The target is the flagellar protein FliT from Betaproteobacteria, possibly a single domain of it: MSNTLLHYYESIASSSKVMVCAAREGDWNEVFRVEEICSYLIAELNAVKEWESLTDQEEKRKRALLRSILADDAEIRNLKEPWLSRLSTWLGLPTPRSTTQAPYH

The starting binder is a nanobody, numbered sequentially along its chain: DVQLVESGGGLVQPGGSLRLSCAASESITNFVFMAWYRQGPGEQRELVAVIFVNGLAFYADSVKGRFTISRDNAKNMVYLLMSNLRPEDTAVYYCNRGTNEPWGQGTQVTVSS

In silico complex, binder last:
């Protein structure tokens, strides 16, 4: 129970790798199916995260998983809508999402 | 190619129970997750339950408290124990590992008085 929070982050991170692989292959139906599963994980994570505390080592692990999830999401978005990412770069604008905050849907 | 074969469906009265089985042709520890889906007459296929390799499981709201997903790594089996069945649970049930592979034949569950 004390490590349940990390199990959610681990499962989301593993699922994001599946989604990245599918996106690279152009299999967007698989991406969307796995994304639906991730939405259930995120909802359960939000219900759990207020009741668990993490050790310093577990917090470091969580942050590493979160960085991995956010990097995968950025790659999937770029593969899906690459011209929007290039337009943001041309205009000198930041990307429209945070890369260091809590997980998102 | 991984083959997934569903079984255990049948005709049952409301309030009854069934256990569905999903047999995999390779070790289920190779998959990030396994999931059960169902498709009722004239309906779109919907997610029912998921179990991850680390043991986490979750359920669609419509089945929470009534269905239990489990796995047996030694037998390469995933199960769906369905209790307190209702007519709206009538559907073809499919297991899947989240890839874009063809769906199996599924197993029919019919809940009728």

The site is mostly helical. In the binder's CDR1, V32 rests on target S14 and V18, and F33 on target V34 and I37. In CDR2, V50 meets target I37, F52 covers S11, I37 and L41, N54 hydrogen-bonds to S11 and the H7 backbone, L56 lies against H7 and Y8, and F58 against Y40, L41 and E44. CDR3 reaches target D27, E30 and R33. From the framework, Y37 and W103 contact target R33, L47 contacts Y40, and K64 forms a salt bridge with E44.

All structures and binding effects here are computed, not measured. Each variant is built on and compared with the incumbent, the best design so far. Substitutions are always in the binder.

The first variant has G to R at position 98 and N to D at position 100, and it is predicted to bind about as well as the start. Where G98 only grazed the target, R98 forms a salt bridge with target E25. D100, however, gives up the asparagine's hydrogen bonds to target D27 and E30 and puts a negative charge near E25 and D27. The effects may cancel, and the start remains the incumbent.

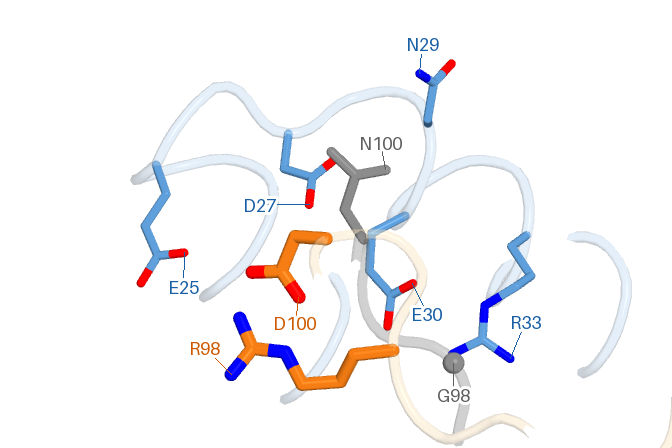
G98R and N100D near target E25, D27, E30 and R33, with old side chains gray, new ones orange and target residues blue. Each close-up shows one of several predicted models, with close polar atoms joined by dashes; a bond that most other predictions lack is treated as absent in the text.

Following N to H at position 54 and Y to I at position 59, predicted binding is reduced. H54 leans on target H7 but lacks the hydrogen bonds N54 makes to that residue's backbone and to S11. Position 59 loses only a faint touch on target Y40, so the missing hydrogen bonds are the likelier cause.

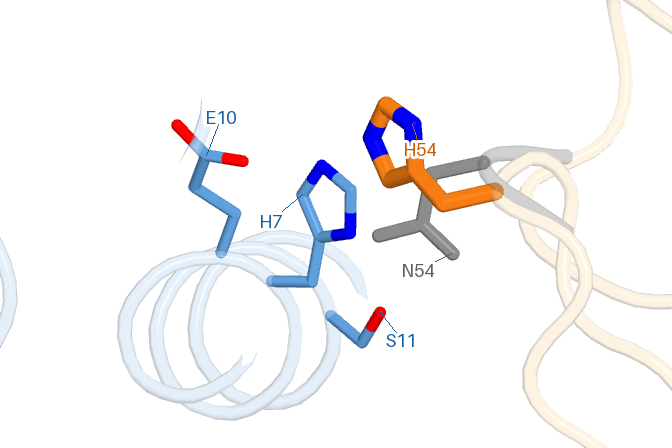
N54H beside target H7, E10 and S11.

I read N to V at position 54 with T to E at position 99 as a large loss for predicted binding. The complex has no reliable placement, so its contacts cannot be read. Valine cannot supply N54's side-chain hydrogen bonds, and glutamate might be repelled by target E30, but either explanation is conjecture.

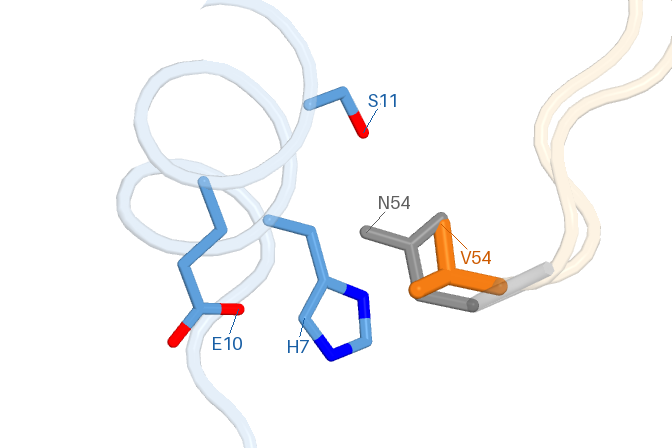
N54V with target H7, E10 and S11.

With A to T at position 57 and G to S at position 98, predicted affinity rises. T57 brushes target E44, where alanine made no steady contact, and S98 settles against target V18. Binder N54 also gains a hydrogen bond to target E10, while F58 loses touch with L41. A slightly fuller fit may explain the gain, though neither substitution can be credited alone. Both carry forward in the new incumbent.

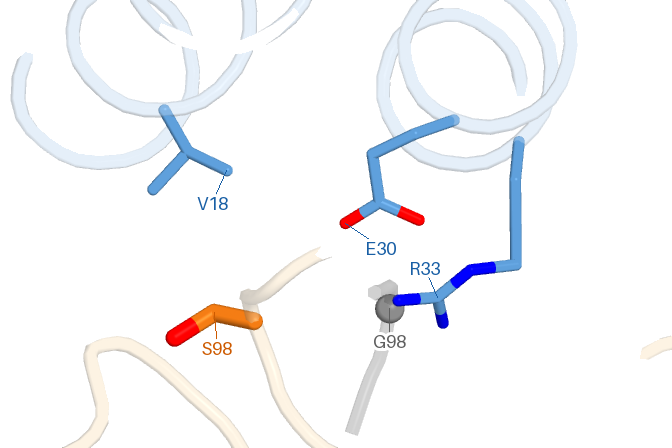
G98S among target V18, E30 and R33.

The variant with V to I at position 32 and F to I at position 52 is expected to bind far worse. No trustworthy arrangement of the complex emerges. In the incumbent, the F52 ring spans target S11, I37 and L41, and V32 fits against S14 and V18. Isoleucine may be too short for the first role, too bulky for the second, or both.

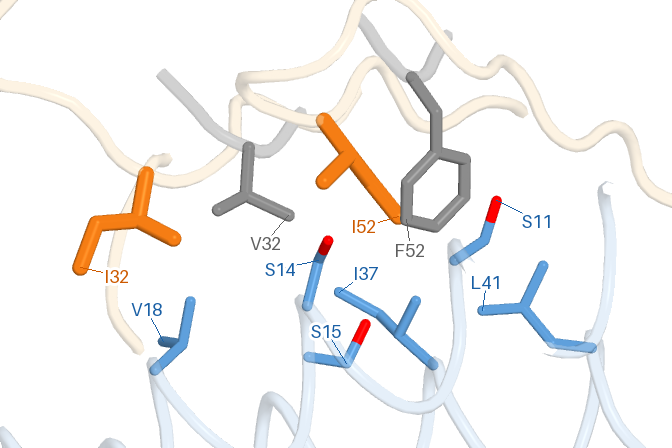
V32I and F52I with target S11, S14, V18, I37 and L41.

After L to V at position 56 and F to V at position 58, modelled binding is enhanced. V56 keeps the leucine's contacts with target H7 and Y8, and V58 sits on Y40 and L41, where the ring had been on Y40 and E44. The bond from binder N54 to target E10 and the packing of S98 on V18 both fade. Compact hydrophobic side chains may let CDR2 seat more comfortably against the two helices. This pair joins T57 and S98 in the new incumbent.

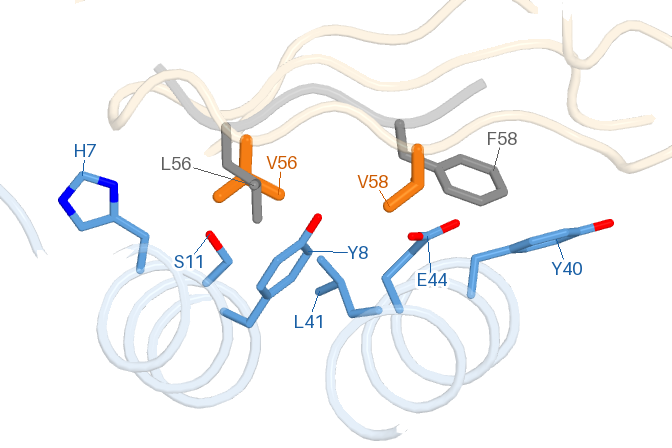
L56V and F58V facing target H7, Y8, Y40, L41 and E44.

V to T at position 58 with N to R at position 100 comes out as a loss for predicted binding. T58 retains target Y40 and L41 and adds a hydrogen bond to E44, while R100 replaces the hydrogen bond to D27 with salt bridges to E25 and D27. The incumbent's backbone hydrogen bond from binder R97 to target R33 disappears. The new contacts look favorable and do not explain the result; perhaps they fail to repay the cost of shedding water.

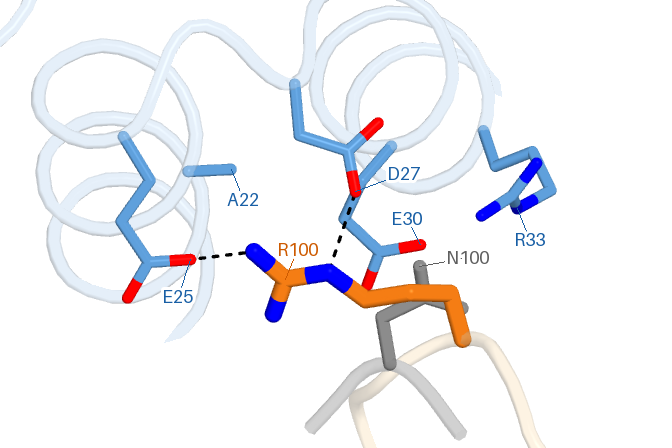
N100R near target E25, D27, E30 and R33.

For F to Y at position 33 with N to S at position 100, computed affinity stays level. Y33 covers target V34 and I37 as phenylalanine does. The shorter S100 only skims D27 and E30, and binder Y37 and R97 lose their hydrogen bonds to target R33. Those polar contacts appear dispensable here, and the incumbent stays.

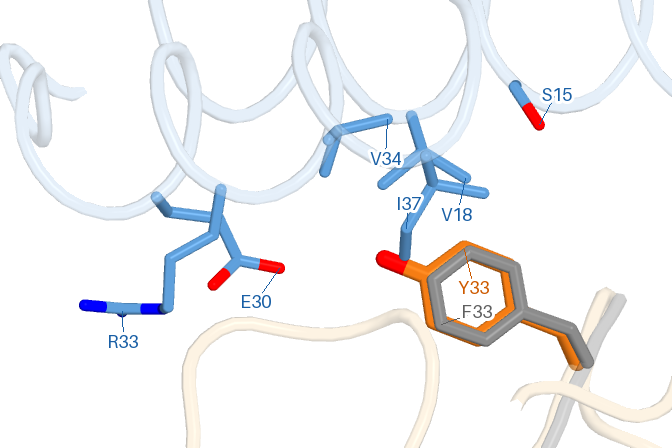
F33Y against target V34 and I37.

The variant carrying V to G at position 56 and N to S at position 100 is predicted to bind much worse. The binder finds no dependable position on the target. Since S100 was just tolerated alongside Y33, suspicion falls on glycine, which has no side chain to lay against target H7 and Y8 and may loosen the loop.

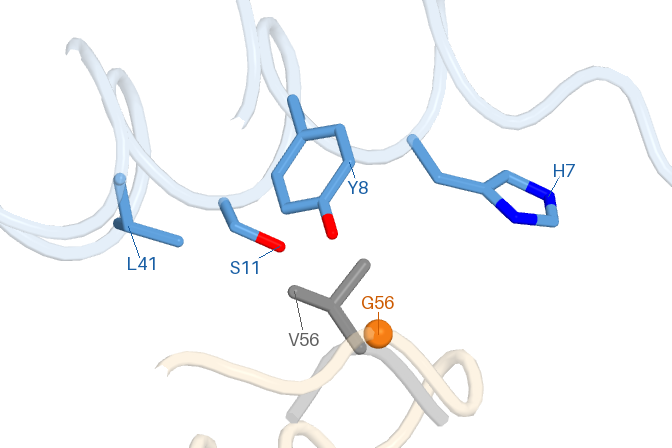
V56G beside target H7, Y8, S11 and L41.

Following F to L at position 52 and R to A at position 97, expected binding is weaker. L52 still meets target S11 and L41 but no longer reaches I37. A97 preserves the hydrogen bond to target R33, which uses the binder's backbone. The reduced hydrophobic coverage at 52 is therefore the more plausible cause.

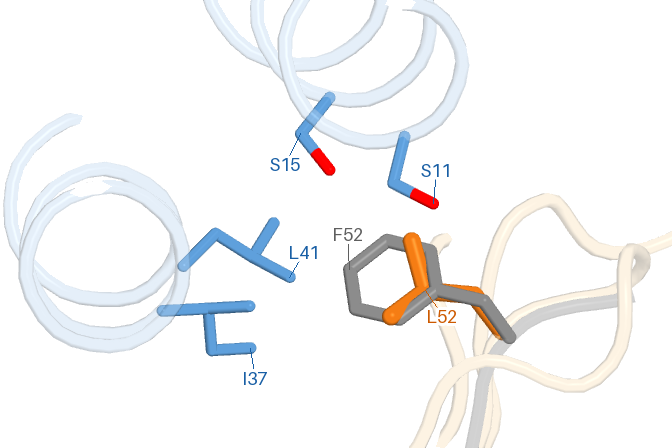
F52L with target S11, I37 and L41.

I count V to G at position 56 with N to G at position 100 as a predicted loss. G56 has no steady contact where valine rested on target H7 and Y8, and G100 drops the hydrogen bond to D27. Binder S98 gains a backbone bond to target R33, apparently too little to compensate. Both variants with G56 fall behind, which suggests this position needs a side chain.

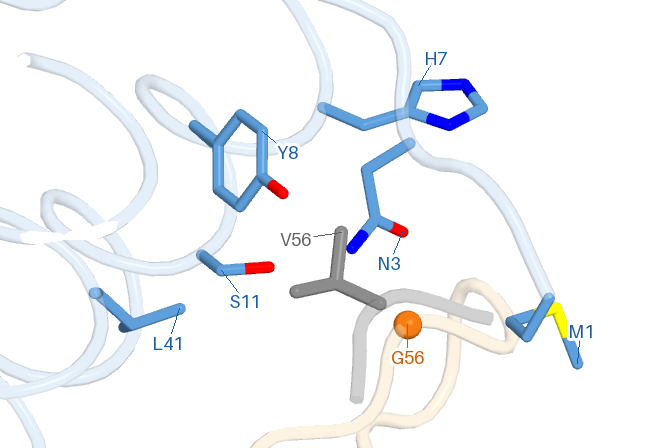
V56G near target H7, Y8, S11 and L41.

With F to I at position 33 and V to A at position 58, predicted affinity falls sharply. The binder shifts on the target, and neither new residue holds a steady contact. Position 33 has left target V34 and I37, position 58 has left Y40 and L41, and binder N100 loses its bond to D27. Shrinking two separate hydrophobic anchors probably leaves too little to hold the original orientation.

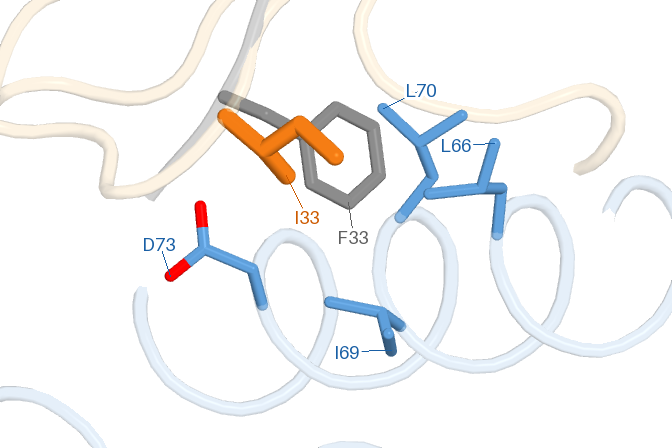
F33I, with the old binder laid onto the new pose, near target L66, I69, L70 and D73.

The variant with V to F at position 32 and V to T at position 58 binds far worse in the prediction. F32 contacts the same target residues as valine, S14 and V18, while T58 keeps Y40 and hydrogen-bonds to E44 but loses L41. These changes hardly account for so large a drop. The ring may crowd its helix, and threonine may be too polar for its patch.

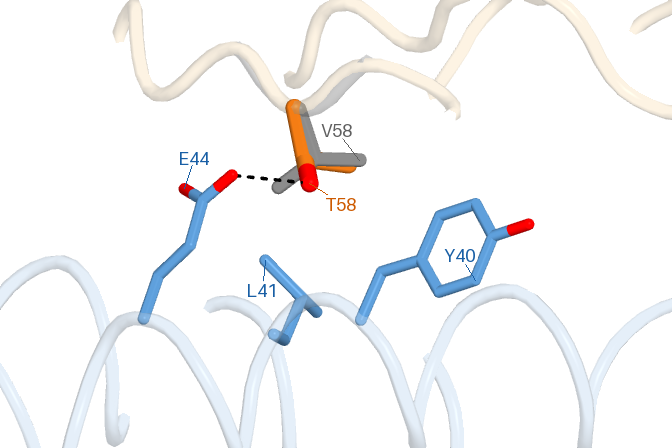
V58T with target Y40, L41 and E44.

After F to Y at position 33 and V to I at position 58, modelled binding is essentially unaltered. Y33 again sits on target V34 and I37, and again the hydrogen bonds from binder Y37 and R97 to R33 are lost. I58 keeps target Y40 and L41 and extends to I37. Both substitutions preserve the character of the side chain, which likely explains the tolerance, but neither is carried forward.

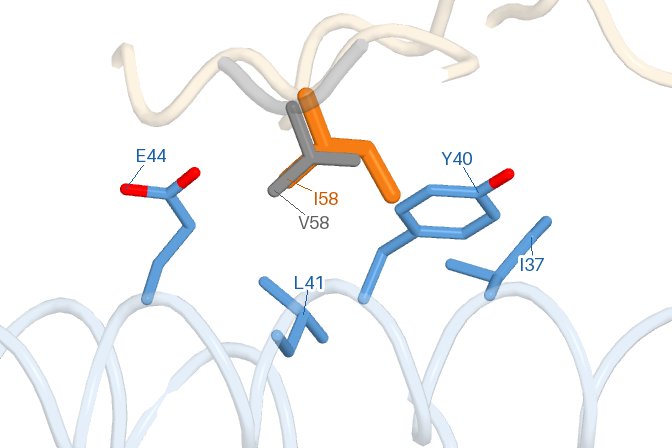
V58I against target I37, Y40 and L41.

V to Q at position 58 with S to Q at position 98 amounts to a heavy loss for computed binding. The complex is too uncertain to assign contacts. A long polar side chain seems a poor replacement for valine on target Y40 and L41. Length alone is a weaker explanation at 98, where arginine was accommodated earlier.

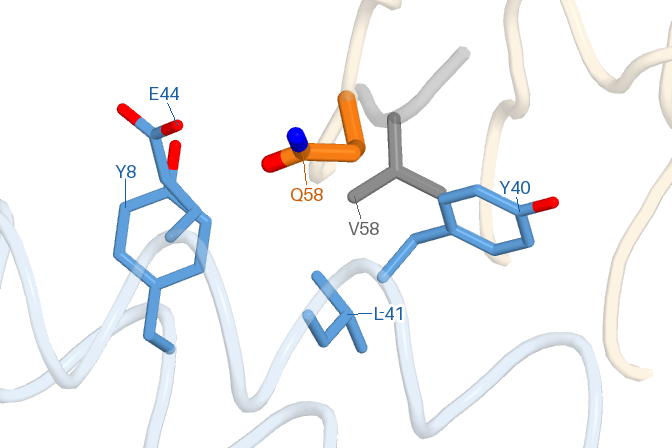
V58Q near target Y8, Y40, L41 and E44.

For V to F at position 56 with S to D at position 98, predicted affinity falls. F56 adds target L41 to the contacts with H7 and Y8, and D98 presses on V18, which serine only grazed. Nearby, binder N54 loses its hydrogen bonds to target H7 and S11. The ring may displace that asparagine, and a carboxylate beside hydrophobic V18 may add to the cost.

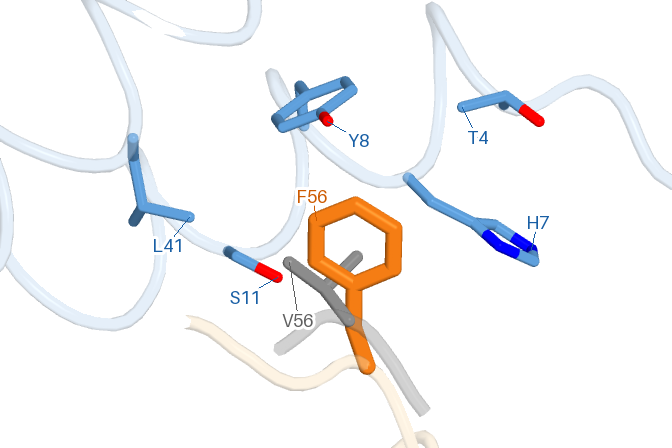
V56F among target H7, Y8, S11 and L41.

The variant with V to D at position 32 and F to L at position 52 is expected to bind far worse. D32 loses target S14 and leaves a charge against V18, while L52 once more falls short of I37. Binder L47 also loses I37. The drop exceeds that of the earlier L52 variant, suggesting an extra penalty for aspartate at 32, although the accompanying substitutions differ.

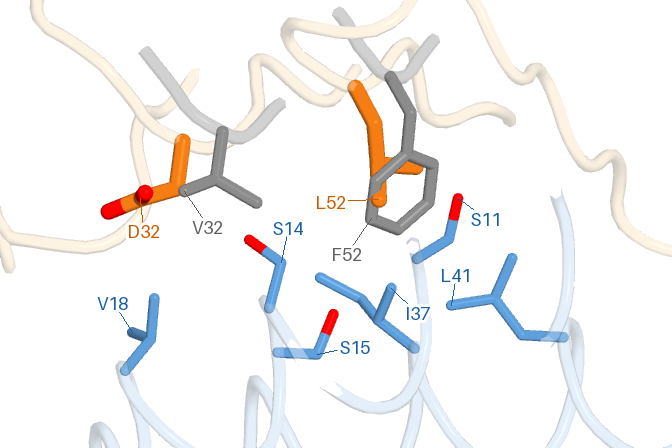
V32D and F52L with target S11, S14, V18, I37 and L41.

Following V to L at position 58 and R to V at position 97, predicted binding is about unchanged. L58 occupies the same target Y40 and L41 patch as valine, and V97 keeps the backbone hydrogen bond to R33. The arginine side chain thus seems to contribute little. The incumbent stands.

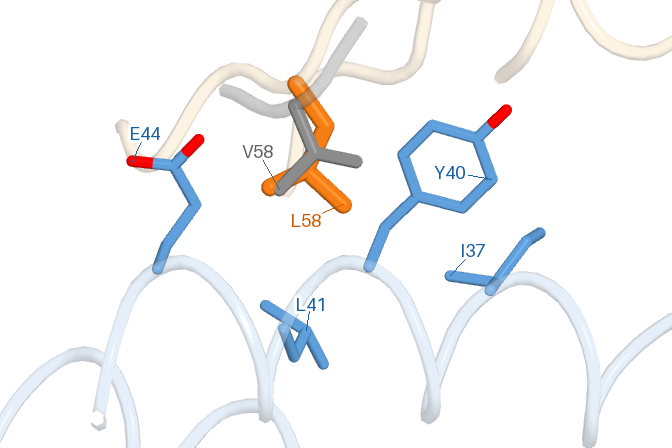
V58L facing target Y40 and L41.

I see V to I at position 58 with T to S at position 99 as neutral for predicted binding. I58 again adds target I37 to Y40 and L41, and S99, like threonine, makes only glancing contact with E30 and R33. The extra hydrophobic reach brings no evident benefit, so the incumbent is retained.

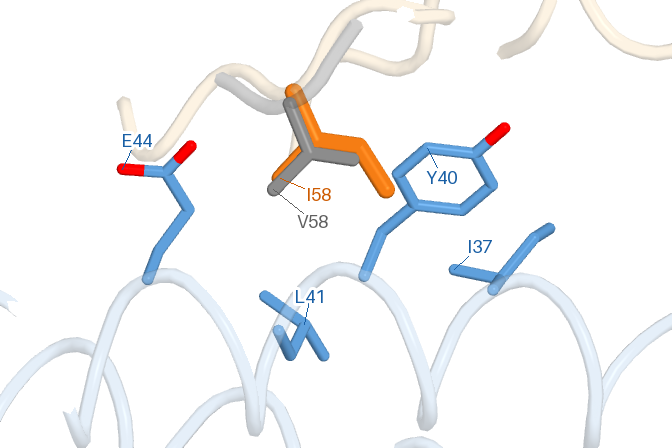
V58I beside target I37, Y40, L41 and E44.

The best design overall carries V56, T57, V58 and S98. It is predicted to bind far better than the start, with a confidently modelled interface: DVQLVESGGGLVQPGGSLRLSCAASESITNFVFMAWYRQGPGEQRELVAVIFVNGVTVYADSVKGRFTISRDNAKNMVYLLMSNLRPEDTAVYYCNRSTNEPWGQGTQVTVSS

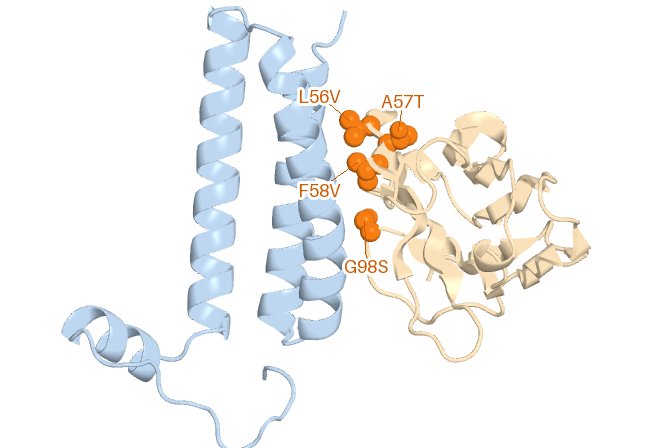
The whole final complex, with the target pale blue, the binder pale orange and the side chains that differ from the start as orange spheres.

For this target, the predictions favor hydrophobic coverage of V34, I37, Y40 and L41, flanked by closely fitted contacts. Because substitutions came in pairs, preferences at single positions remain inferences. They point to an aromatic ring at binder position 33, either F or Y, and phenylalanine at 52. Position 58 suits V, I or L against target Y40 and L41. Valine is favored at 32, against target S14 and V18, and at 56, against H7 and Y8. Asparagine at 54 supplies hydrogen bonds to target H7 and S11. The framework contacts from Y37 to target R33, L47 to Y40 and K64 to E44 persist, but were never varied.

CDR3 looks more forgiving: position 97 bonds through its backbone, 99 accepts serine, and 100 tolerates some small polar replacements. Serine at 98 is worth keeping together with threonine at 57. The predictions argue against glycine or a ring at 56, alanine or polar residues at 58, bulk or charge at 32, and aliphatic replacements for the rings at 33 and 52. Neither variant with added salt bridges to target E25 or D27 improves predicted binding, so fit along the helices looks the better investment.